Mutating an antibody Fv against ribosomal protein bS6

The target is small ribosomal subunit protein bS6 from Microscilla: MHLNNYETVFILTPVLSDEQIKDTVEKFQKILADNGAEIVHVDHWGMKKLAYPIKKKTSGVYTVVEFKAPSTIVKALETEYRRDERVMRHICIVLDKHAVAYNEKKRRKLSDKKVDEAATTEEK

The starting Fv, numbered sequentially along each chain: VH: EVQLVESGGGLVQPGGSLRLSCAASGFTFDDYVIHWVRQAPGKGLEWVASIYPGFGDTYYADSVKGRFTISADTSKNTAYLQMNSLRAEDTAVYYCARDDPSKSYGSFDYWGQGTLVTVSS VL: DIQMTQSPSSLSASVGDRVTITCRASQSILSFLAWYQQKPGKAPKLLIYSASRLQSGVPSRFSGSRSGTDFTLTISSLQPEDFATYYCQQFFGGQITFGQGTKVEIK

Here is the predicted structure of the unmutated complex.
């Protein structure tokens, strides 16, 4: 089975507790896994101001997930987003090889910076 | 058939007022966000204001806050832009545009033909 | 505010050429970006939404891509009706903003 690379962004209503946010993020990770996805990275952007209000809310909680999956994932995932009233906004796109390489390079640079900082501290 | 038709443009002096209308048809008006986008002669696009009639949400560009008011009359499927304290830099073609929140919230899939506002002495 | 910088400001091309237009965001906007085509005296027309998704009715010679904060609109084989001005637009945060436009002209 051929897997494509995807990135999805979902924005949760700001009126959720930290535990409710965690549970909701875990719900969508499980939906992805149950539909054959391999999760590559989850990036918790947290609370951000929206470009314009959505149903009286001016901010939302952003989560970004990179994953590999069969092409059937997009319809399945977007259907579940639309059914969940906690999701104010969502996007799902296919990543090409250049976008995947950029994301991997950026994550490696952040990892290398953390290793360098830890090594410097240990020397002292 | 989705249509948006702007009207109400014209010549007005600085400090004056003008009200634009955006008559919508071919879709359920309350389910979409309506935006006003302007374009000064020979210049690029500038977002002005937005309204989500089903929820009453409004939002304004910093350049027009306090001077412009966006509103809607759902019984007439019409959005309005009340422009007060007009300045020369408000001279532009004003477009209204539709945004489908269920598909791609923030992308404008249908536009009207535009109406020209000229602010000049 | 999030600034969208388009390049080039204008270009000349022949029918059949591959044309590439770039839009750079001043900060991450994820994939909350759209591309529009505008012909003189006409309203803009949506081409690409969500950075890379093709709007219904738009020819497949148009495509969009993203690499970090750099976004690209590509026309694989330019047609006579593609001579127009192209705009990118972000809808991630702050105010909705457009790039300054790229005019594609006949060489």
């Amino acid at each position: 089975m051929h897997l494509n690379n995807y990135e999805t962004v979902f924005i949760l209503t700001p009126v959720l507790s930290d535990e409710q946010i965690k549970d909701t993020v875990e719900k969508f990770q499980k939906i992805l896994a149950d539909n054959g996805a391999e999760i590559v990275h989850v990036d918790h952007w947290g609370m951000k101001k929206l470009a314009y209000p959505i149903k009286k809310k001016t901010s939302g909680v952003y989560t970004v997930v990179e994953f590999k999956a069969p092409s059937t994932i997009v319809k399945a995932l977007e259907t579940e987003y639309r059914r969940d009233e906690r999701v104010m906004r969502h996007i799902c796109i296919v990543l090409d090889k250049h976008a995947v390489a950029y994301n991997e390079k950026k994550r490696r640079k952040l990892s290398d910076k953390k290793v360098d900082e830890a090594a410097t501290t240990e020397e002292k | 058939e989705v249509q948006l038709v702007e009207s109400g443009g014209g010549l007005v002096q600085p400090g004056g007022s003008l009200r634009l209308s955006c008559a919508a048809s071919g879709f359920t008006f309350d389910d979409y966000v309506i935006h006003w986008v302007r374009q000064a002669p020979g210049k690029g696009l500038e977002w002005v204001a937005s309204i989500y009639p089903g929820f009453g949400d409004t939002y304004y560009a910093d350049s027009v806050k306090g001077r412009f008011t966006i509103s809607a009359d759902t019984s007439k499927n019409t959005a309005y832009l009340q422009m007060n304290s007009l300045r020369a830099e408000d001279t532009a073609v004003y477009y209204c545009a539709r945004d489908d929140p269920s598909k791609s919230y923030g992308s404008f899939d249908y536009w009207g033909q535009g109406t020209l506002v000229t602010v000049s002495s | 505010d999030i600034q969208m910088t388009q390049s080039p400001s204008s270009l000349s091309a022949s029918v059949g050429d591959r044309v590439t237009i770039t839009c750079r965001a001043s900060q991450s906007i994820l994939s909350f970006l759209a591309w529009y085509q505008q012909k003189p005296g006409k309203a803009p027309k949506l081409l690409i939404y969500s950075a890379s998704r093709l709007q219904s009715g738009v020819p497949s010679r148009f495509s969009g891509s993203r690499s970090g904060t750099d976004f690209t609109l590509t026309i694989s084989s330019l047609q006579p009706e593609d001579f127009a001005t192209y705009y990118c637009q972000q809808f991630f945060g702050g105010q909705i903003t457009f790039g300054q436009g790229t005019k594609v002209e006949i060489k």

Every structure here is a prediction, and every binding outcome is inferred from those structures rather than measured.

1. VL F32L is predicted to be deleterious relative to the starting Fv, our initial template. In CDR-L1, the phenylalanine lies against target V9, Y62, R89 and I91, whereas leucine reaches only I91. VL L30 picks up target Y62, but a smaller hydrophobic side chain apparently cannot cover this patch as the ring does.

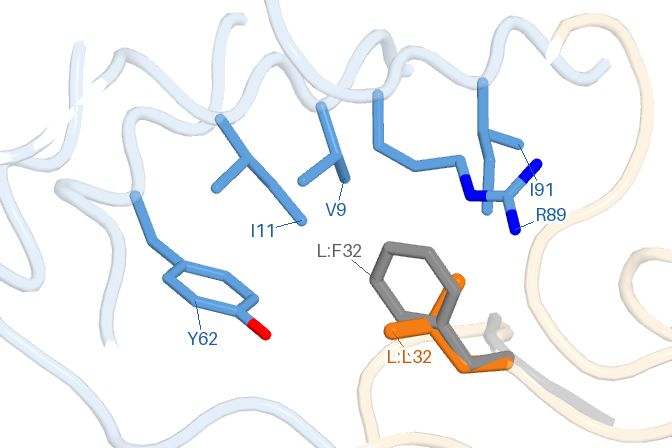
VL F32L beside target V9, Y62, R89 and I91, with the old side chain gray, the new one orange and target residues blue. Each close-up shows one of several predicted models, with close polar atoms joined by dashes; the text counts only contacts that most of the models share.

2. VL F92W, in CDR-L3, is also predicted to be deleterious. Tryptophan keeps the packing against target W45 and Y62 and adds K48, but the backbone hydrogen bond to target A51 disappears. The larger ring may nudge the loop out of register.

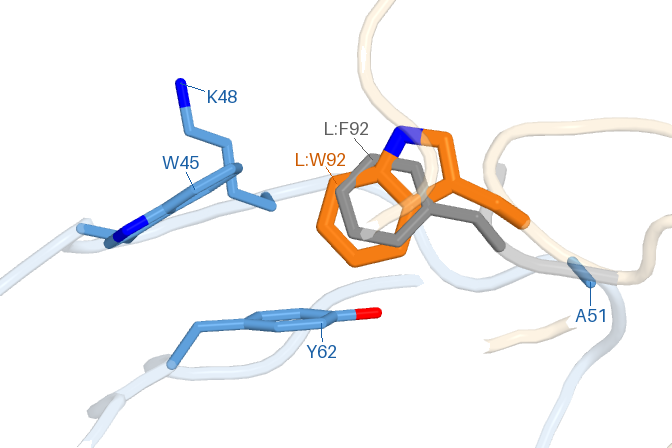
VL F92W with target W45, K48, A51 and Y62.

3. The double mutant VL G93N/I96L is predicted to be neutral and is not carried forward. Where glycine only grazed the target, N93 hydrogen-bonds to the backbone of target K49, and VL G94 gains a backbone bond to target L50. Meanwhile, position 96 shifts from target Y52 to A51, and VH G106 loses its bond to that tyrosine. Gains and losses may cancel.

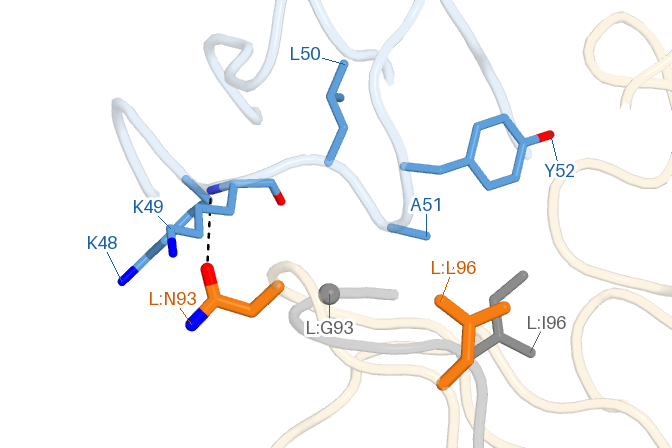
VL G93N/I96L with target K49, L50, A51 and Y52.

4. For VL F92K, the prediction is deleterious. Lysine preserves the backbone bond to target A51 but gives up the packing on W45 and Y62. The backbone bond alone seems insufficient, and a flexible, charged chain is a poor substitute for a ring between aromatic neighbors.

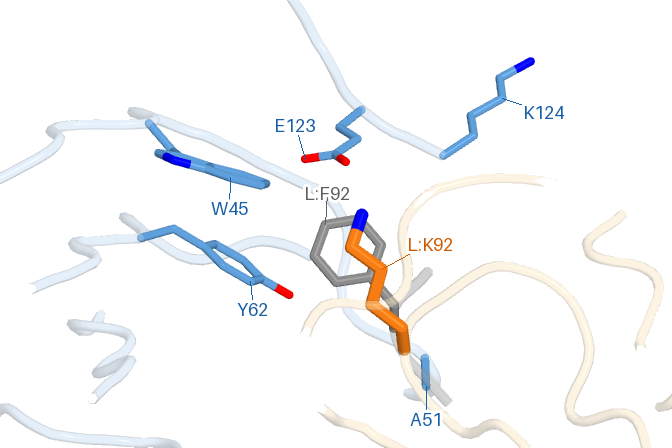
VL F92K with target W45, A51 and Y62.

5. VH D57R is predicted to be strongly deleterious. In the template, this CDR-H2 aspartate sits against target P53, K55 and K56 and hydrogen-bonds to the backbone of both lysines. The mutant cannot be placed reliably on the target, so its contacts are unknown. Plausibly, arginine cannot accept those bonds and brings positive charge to a lysine-rich loop.

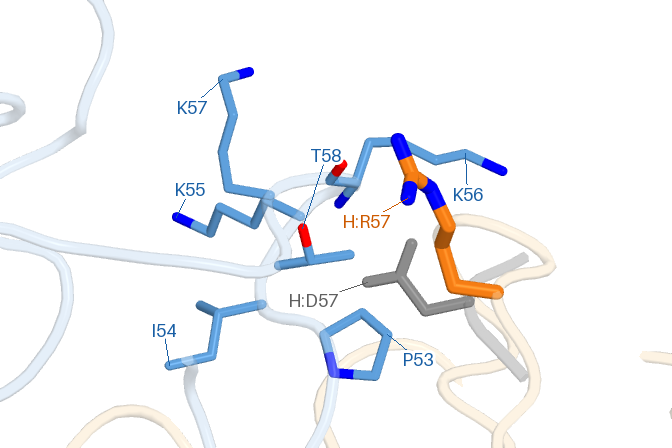
VH D57R, laid onto the template's pose, with the target loop from P53 to T58.

6. VH Y59M comes out neutral in the prediction, leaving the template unchanged. Methionine retains the tyrosine's contacts with target Y52 and P53 and drops the one with A51. This CDR-H2 position therefore seems not to need a ring or a hydroxyl.

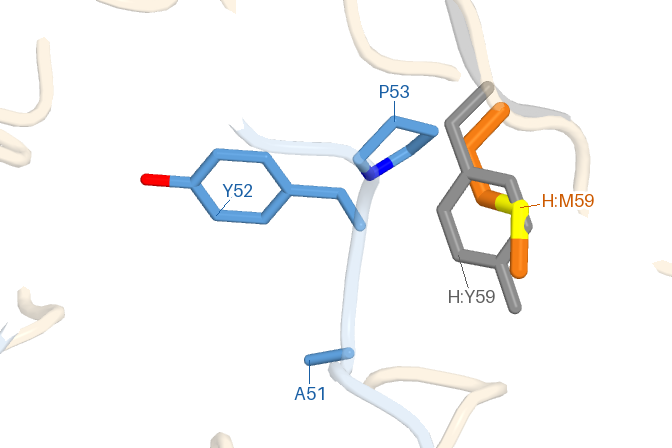
VH Y59M with target A51, Y52 and P53.

7. A deleterious effect is predicted for VH D99S in CDR-H3. Both side chains hydrogen-bond to target Y52, so the direct contact does not explain it. A carboxylate may be the better acceptor for that tyrosine, and the mutant also brings VH K103 close to the like-charged target R82.

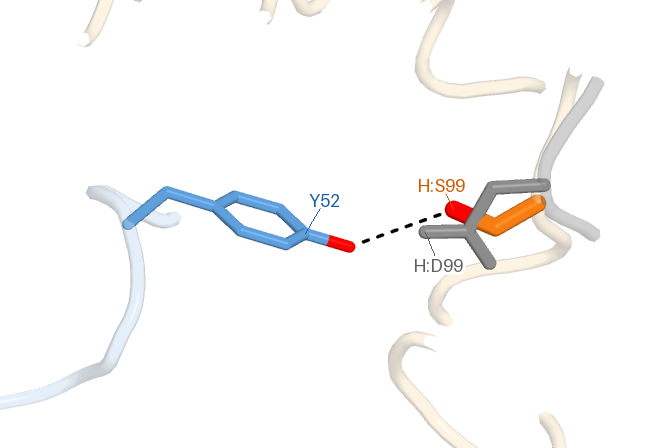
VH D99S with target Y52.

8. VL F32A is predicted to be highly deleterious. Alanine makes no lasting contact with the patch formed by target V9, Y62, R89 and I91. CDR-H3 shifts too: VH Y105 leaves target Y52 and I54 for I91, and VH G106 loses its bond to target Y52. From phenylalanine to leucine to alanine, less side chain gives a worse prediction, suggesting that the ring both fills this site and supports the neighboring loop.

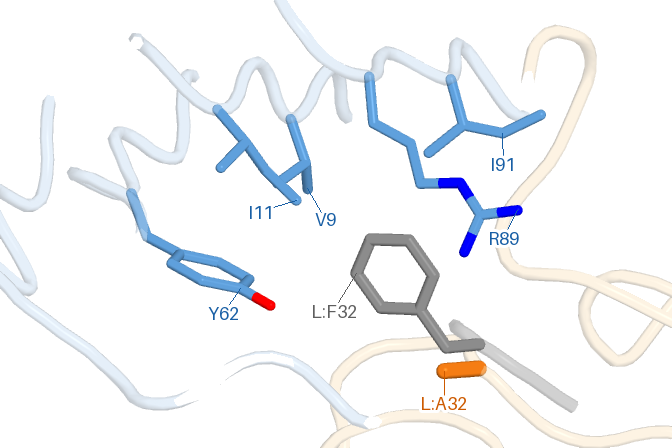
VL F32A with target V9, I11, Y62, R89 and I91.

9. Together, VL S52D/F92R are predicted to be deleterious. In CDR-L2, where serine only brushed target I93, D52 packs against it and hydrogen-bonds to the backbone of target V94. R92 keeps target W45 and the A51 backbone bond, but trades packing on Y62 for a hydrogen bond from its own backbone. The other mutants at 92 make arginine a suspect, though neither mutation is tested alone.

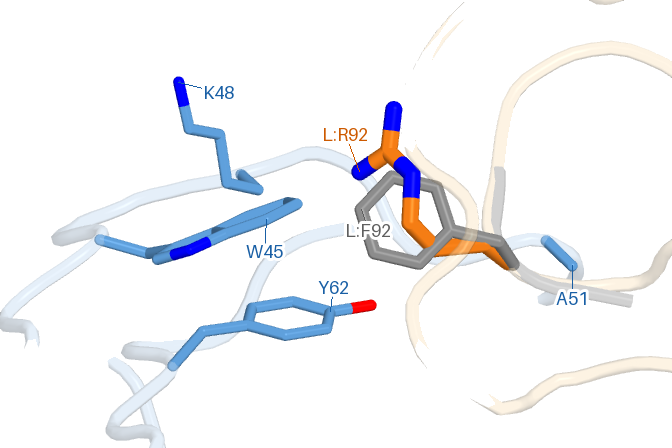
The VL F92R mutation with target W45, K48, A51 and Y62.

10. On its own, VL I96L is predicted to be beneficial, and it becomes the template. Both isomers pack on target Y52, so the contacts offer no clear explanation; moving the branch point may simply fit the ring better. In mutant 3, the same leucine sat on target A51 instead, which suggests that G93N masked its benefit.

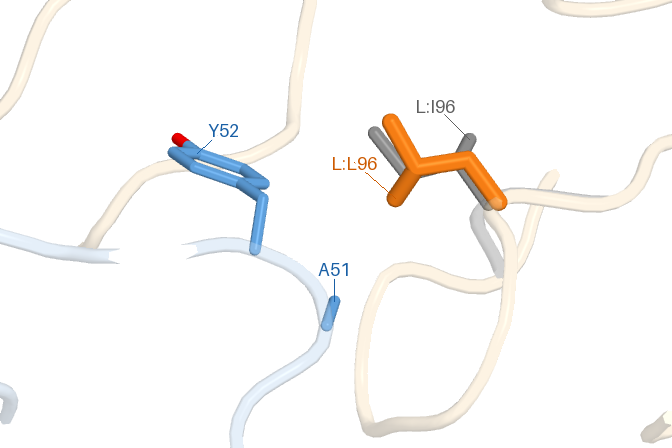
VL I96L with target A51 and Y52.

11. VH F55Y/S107G is predicted to be beneficial, and both mutations join the template. Like phenylalanine, Y55 in CDR-H2 lies against target K55 and bonds through its backbone to target K56. Position 107 in CDR-H3 has no stable target contact before or after. VH D100 gains a backbone bond to target R89, while some packing elsewhere is lost, including VH Y105 on target Y52. Glycine may let CDR-H3 settle differently, but the credit cannot be assigned to either mutation.

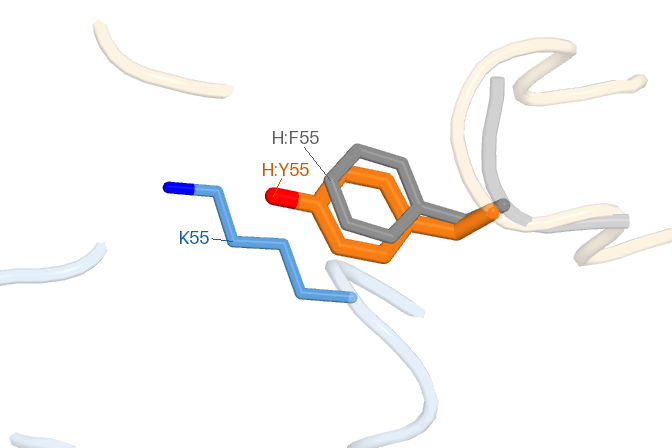
The VH F55Y mutation with target K55.

12. The prediction for VH Y59V is beneficial, so valine is carried forward. It covers target Y52 and P53 just as tyrosine does in the template. The new contacts are elsewhere, with VH K103 hydrogen-bonding to the backbone of target Y81 and V87. Since methionine was neutral on the earlier template, a compact, branched side chain may suit this spot particularly well, though its link to CDR-H3 is unclear.

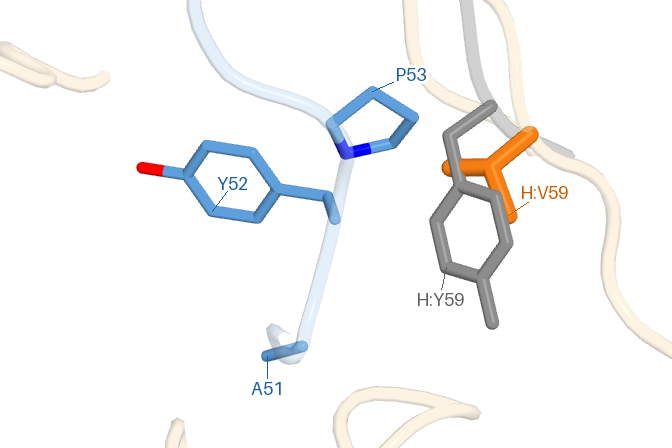
VH Y59V with target A51, Y52 and P53.

13. VL S31N, in CDR-L1, is predicted to be deleterious. Asparagine keeps the serine's contacts with target I91 and I93 and adds a hydrogen bond to target E7, while VH Y52 loses its packing on target K55. The contacts do not settle the cause, but a larger polar group beside these isoleucines may cost more in desolvation than the bond returns.

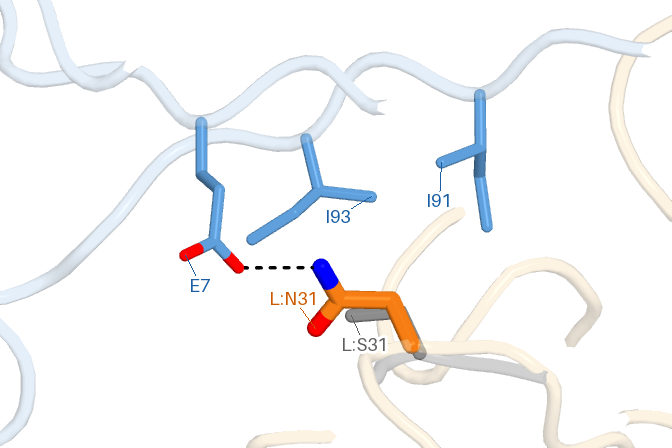
VL S31N with target E7, I91 and I93.

14. With VH Y55R, the predicted effect is strongly deleterious. Arginine lies against target K55 and K56 but loses the backbone bond to K56. Its neighbors suffer too: VH Y52 comes off target I54 and K55, and VH D57 loses its bond to the K55 backbone. Phenylalanine and tyrosine offer a neutral face to the lysine's aliphatic stem, whereas arginine probably repels the loop.

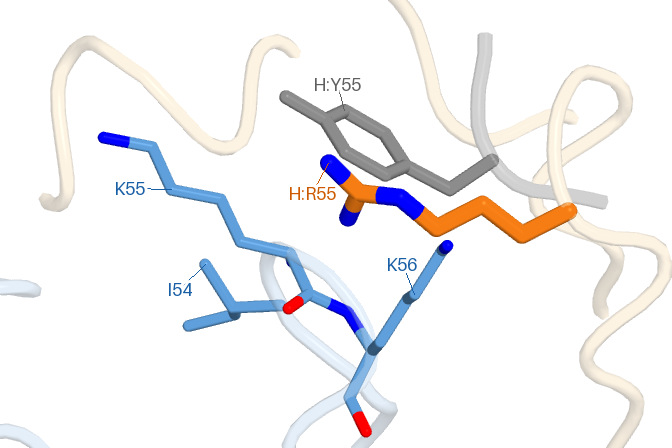
VH Y55R with target I54, K55 and K56.

15. VH D57S is likewise predicted to be strongly deleterious. Serine touches only target P53, losing the aspartate's bonds to the K55 and K56 backbone, and VH Y55 also loses its bond to target K56. Since serine adds neither bulk nor positive charge, this result and mutant 5 together point to the carboxylate itself as the anchor.

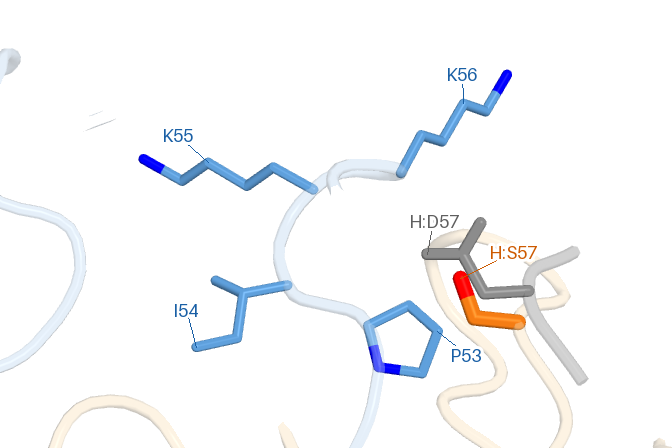
VH D57S with target P53, I54, K55 and K56.

16. VL F91V is predicted to be neutral, so the template keeps phenylalanine. At this stage, either CDR-L3 side chain only skims target A51, and the loss of VH K103 packing on target H90 has no evident cost. Unlike the rings at VL 32 and 92, this one seems to contribute little.

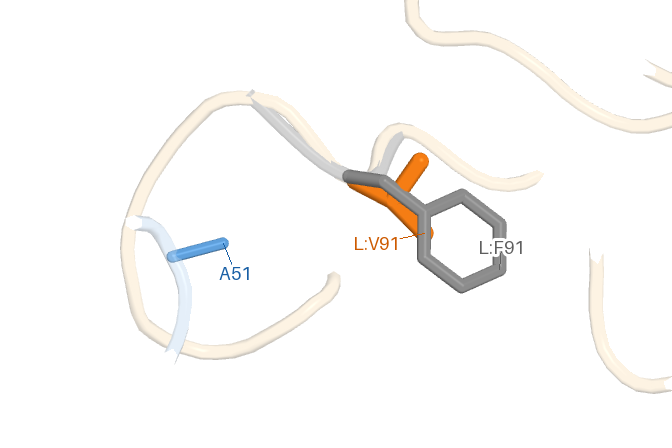
VL F91V with target A51.

17. The combination VH H35S/VL S28L is predicted to be severely deleterious. In CDR-H1, serine gives up the histidine's packing on target Y52; in CDR-L1, leucine rests on target W45, which serine only grazed. VH K103 also loses contacts with target Y81 and R82. Opening the pocket around target Y52 is a plausible cause, but the mutations are not separated.

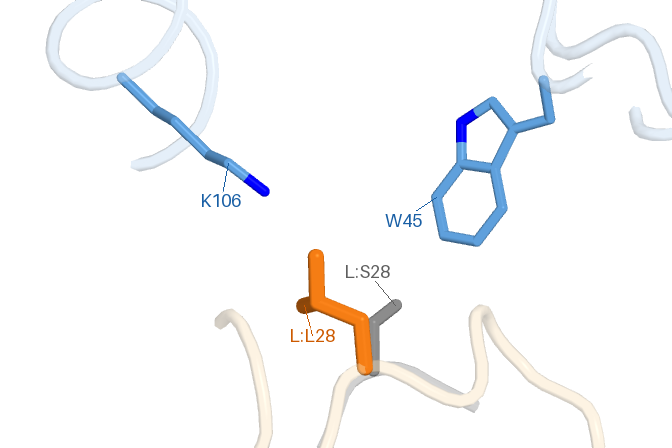
The VL S28L mutation with target W45 and K106.

The best design is mutant 12, which carries VH F55Y/Y59V/S107G and VL I96L and is predicted to bind far better than the starting Fv: VH: EVQLVESGGGLVQPGGSLRLSCAASGFTFDDYVIHWVRQAPGKGLEWVASIYPGYGDTVYADSVKGRFTISADTSKNTAYLQMNSLRAEDTAVYYCARDDPSKSYGGFDYWGQGTLVTVSS VL: DIQMTQSPSSLSASVGDRVTITCRASQSILSFLAWYQQKPGKAPKLLIYSASRLQSGVPSRFSGSRSGTDFTLTISSLQPEDFATYYCQQFFGGQLTFGQGTKVEIK

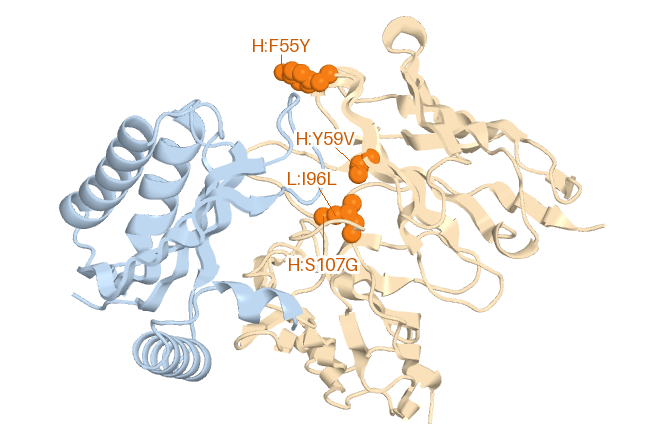
The final complex, with the target pale blue, the Fv pale orange and the side chains that differ from the start as orange spheres.

So what does this target want? The predictions favor enclosing target Y52 with VH V33, H35, V59 and P101 and VL L96, while VH D99 supplies a hydrogen bond. Leucine at VL 96 and valine at VH 59 each improve the predicted binding, although they touch the same residues as before. The adjoining lysine-rich loop favors aspartate at VH 57 and an aromatic ring at VH 55, helped by packing from VH Y52.

On the target's sheet, the predictions favor phenylalanine at VL 32, over V9, I11 and I91, and at VL 92, against W45 and Y62. VL L30 extends this hydrophobic cover, and serine is preferred to asparagine at VL 31. The final model also has salt bridges from VL R53 to target E78 and VL R66 to target E7, plus backbone contacts made by VH K103, though none of these positions is mutated here.

The changes to avoid, by these predictions, are arginine facing the target's lysine loop, serine in place of either VH D57 or D99, a smaller residue at VL 32, and a bulkier or charged one at VL 92. An extra hydrogen bond is not enough to predict a gain, so check what the neighboring loops give up for it.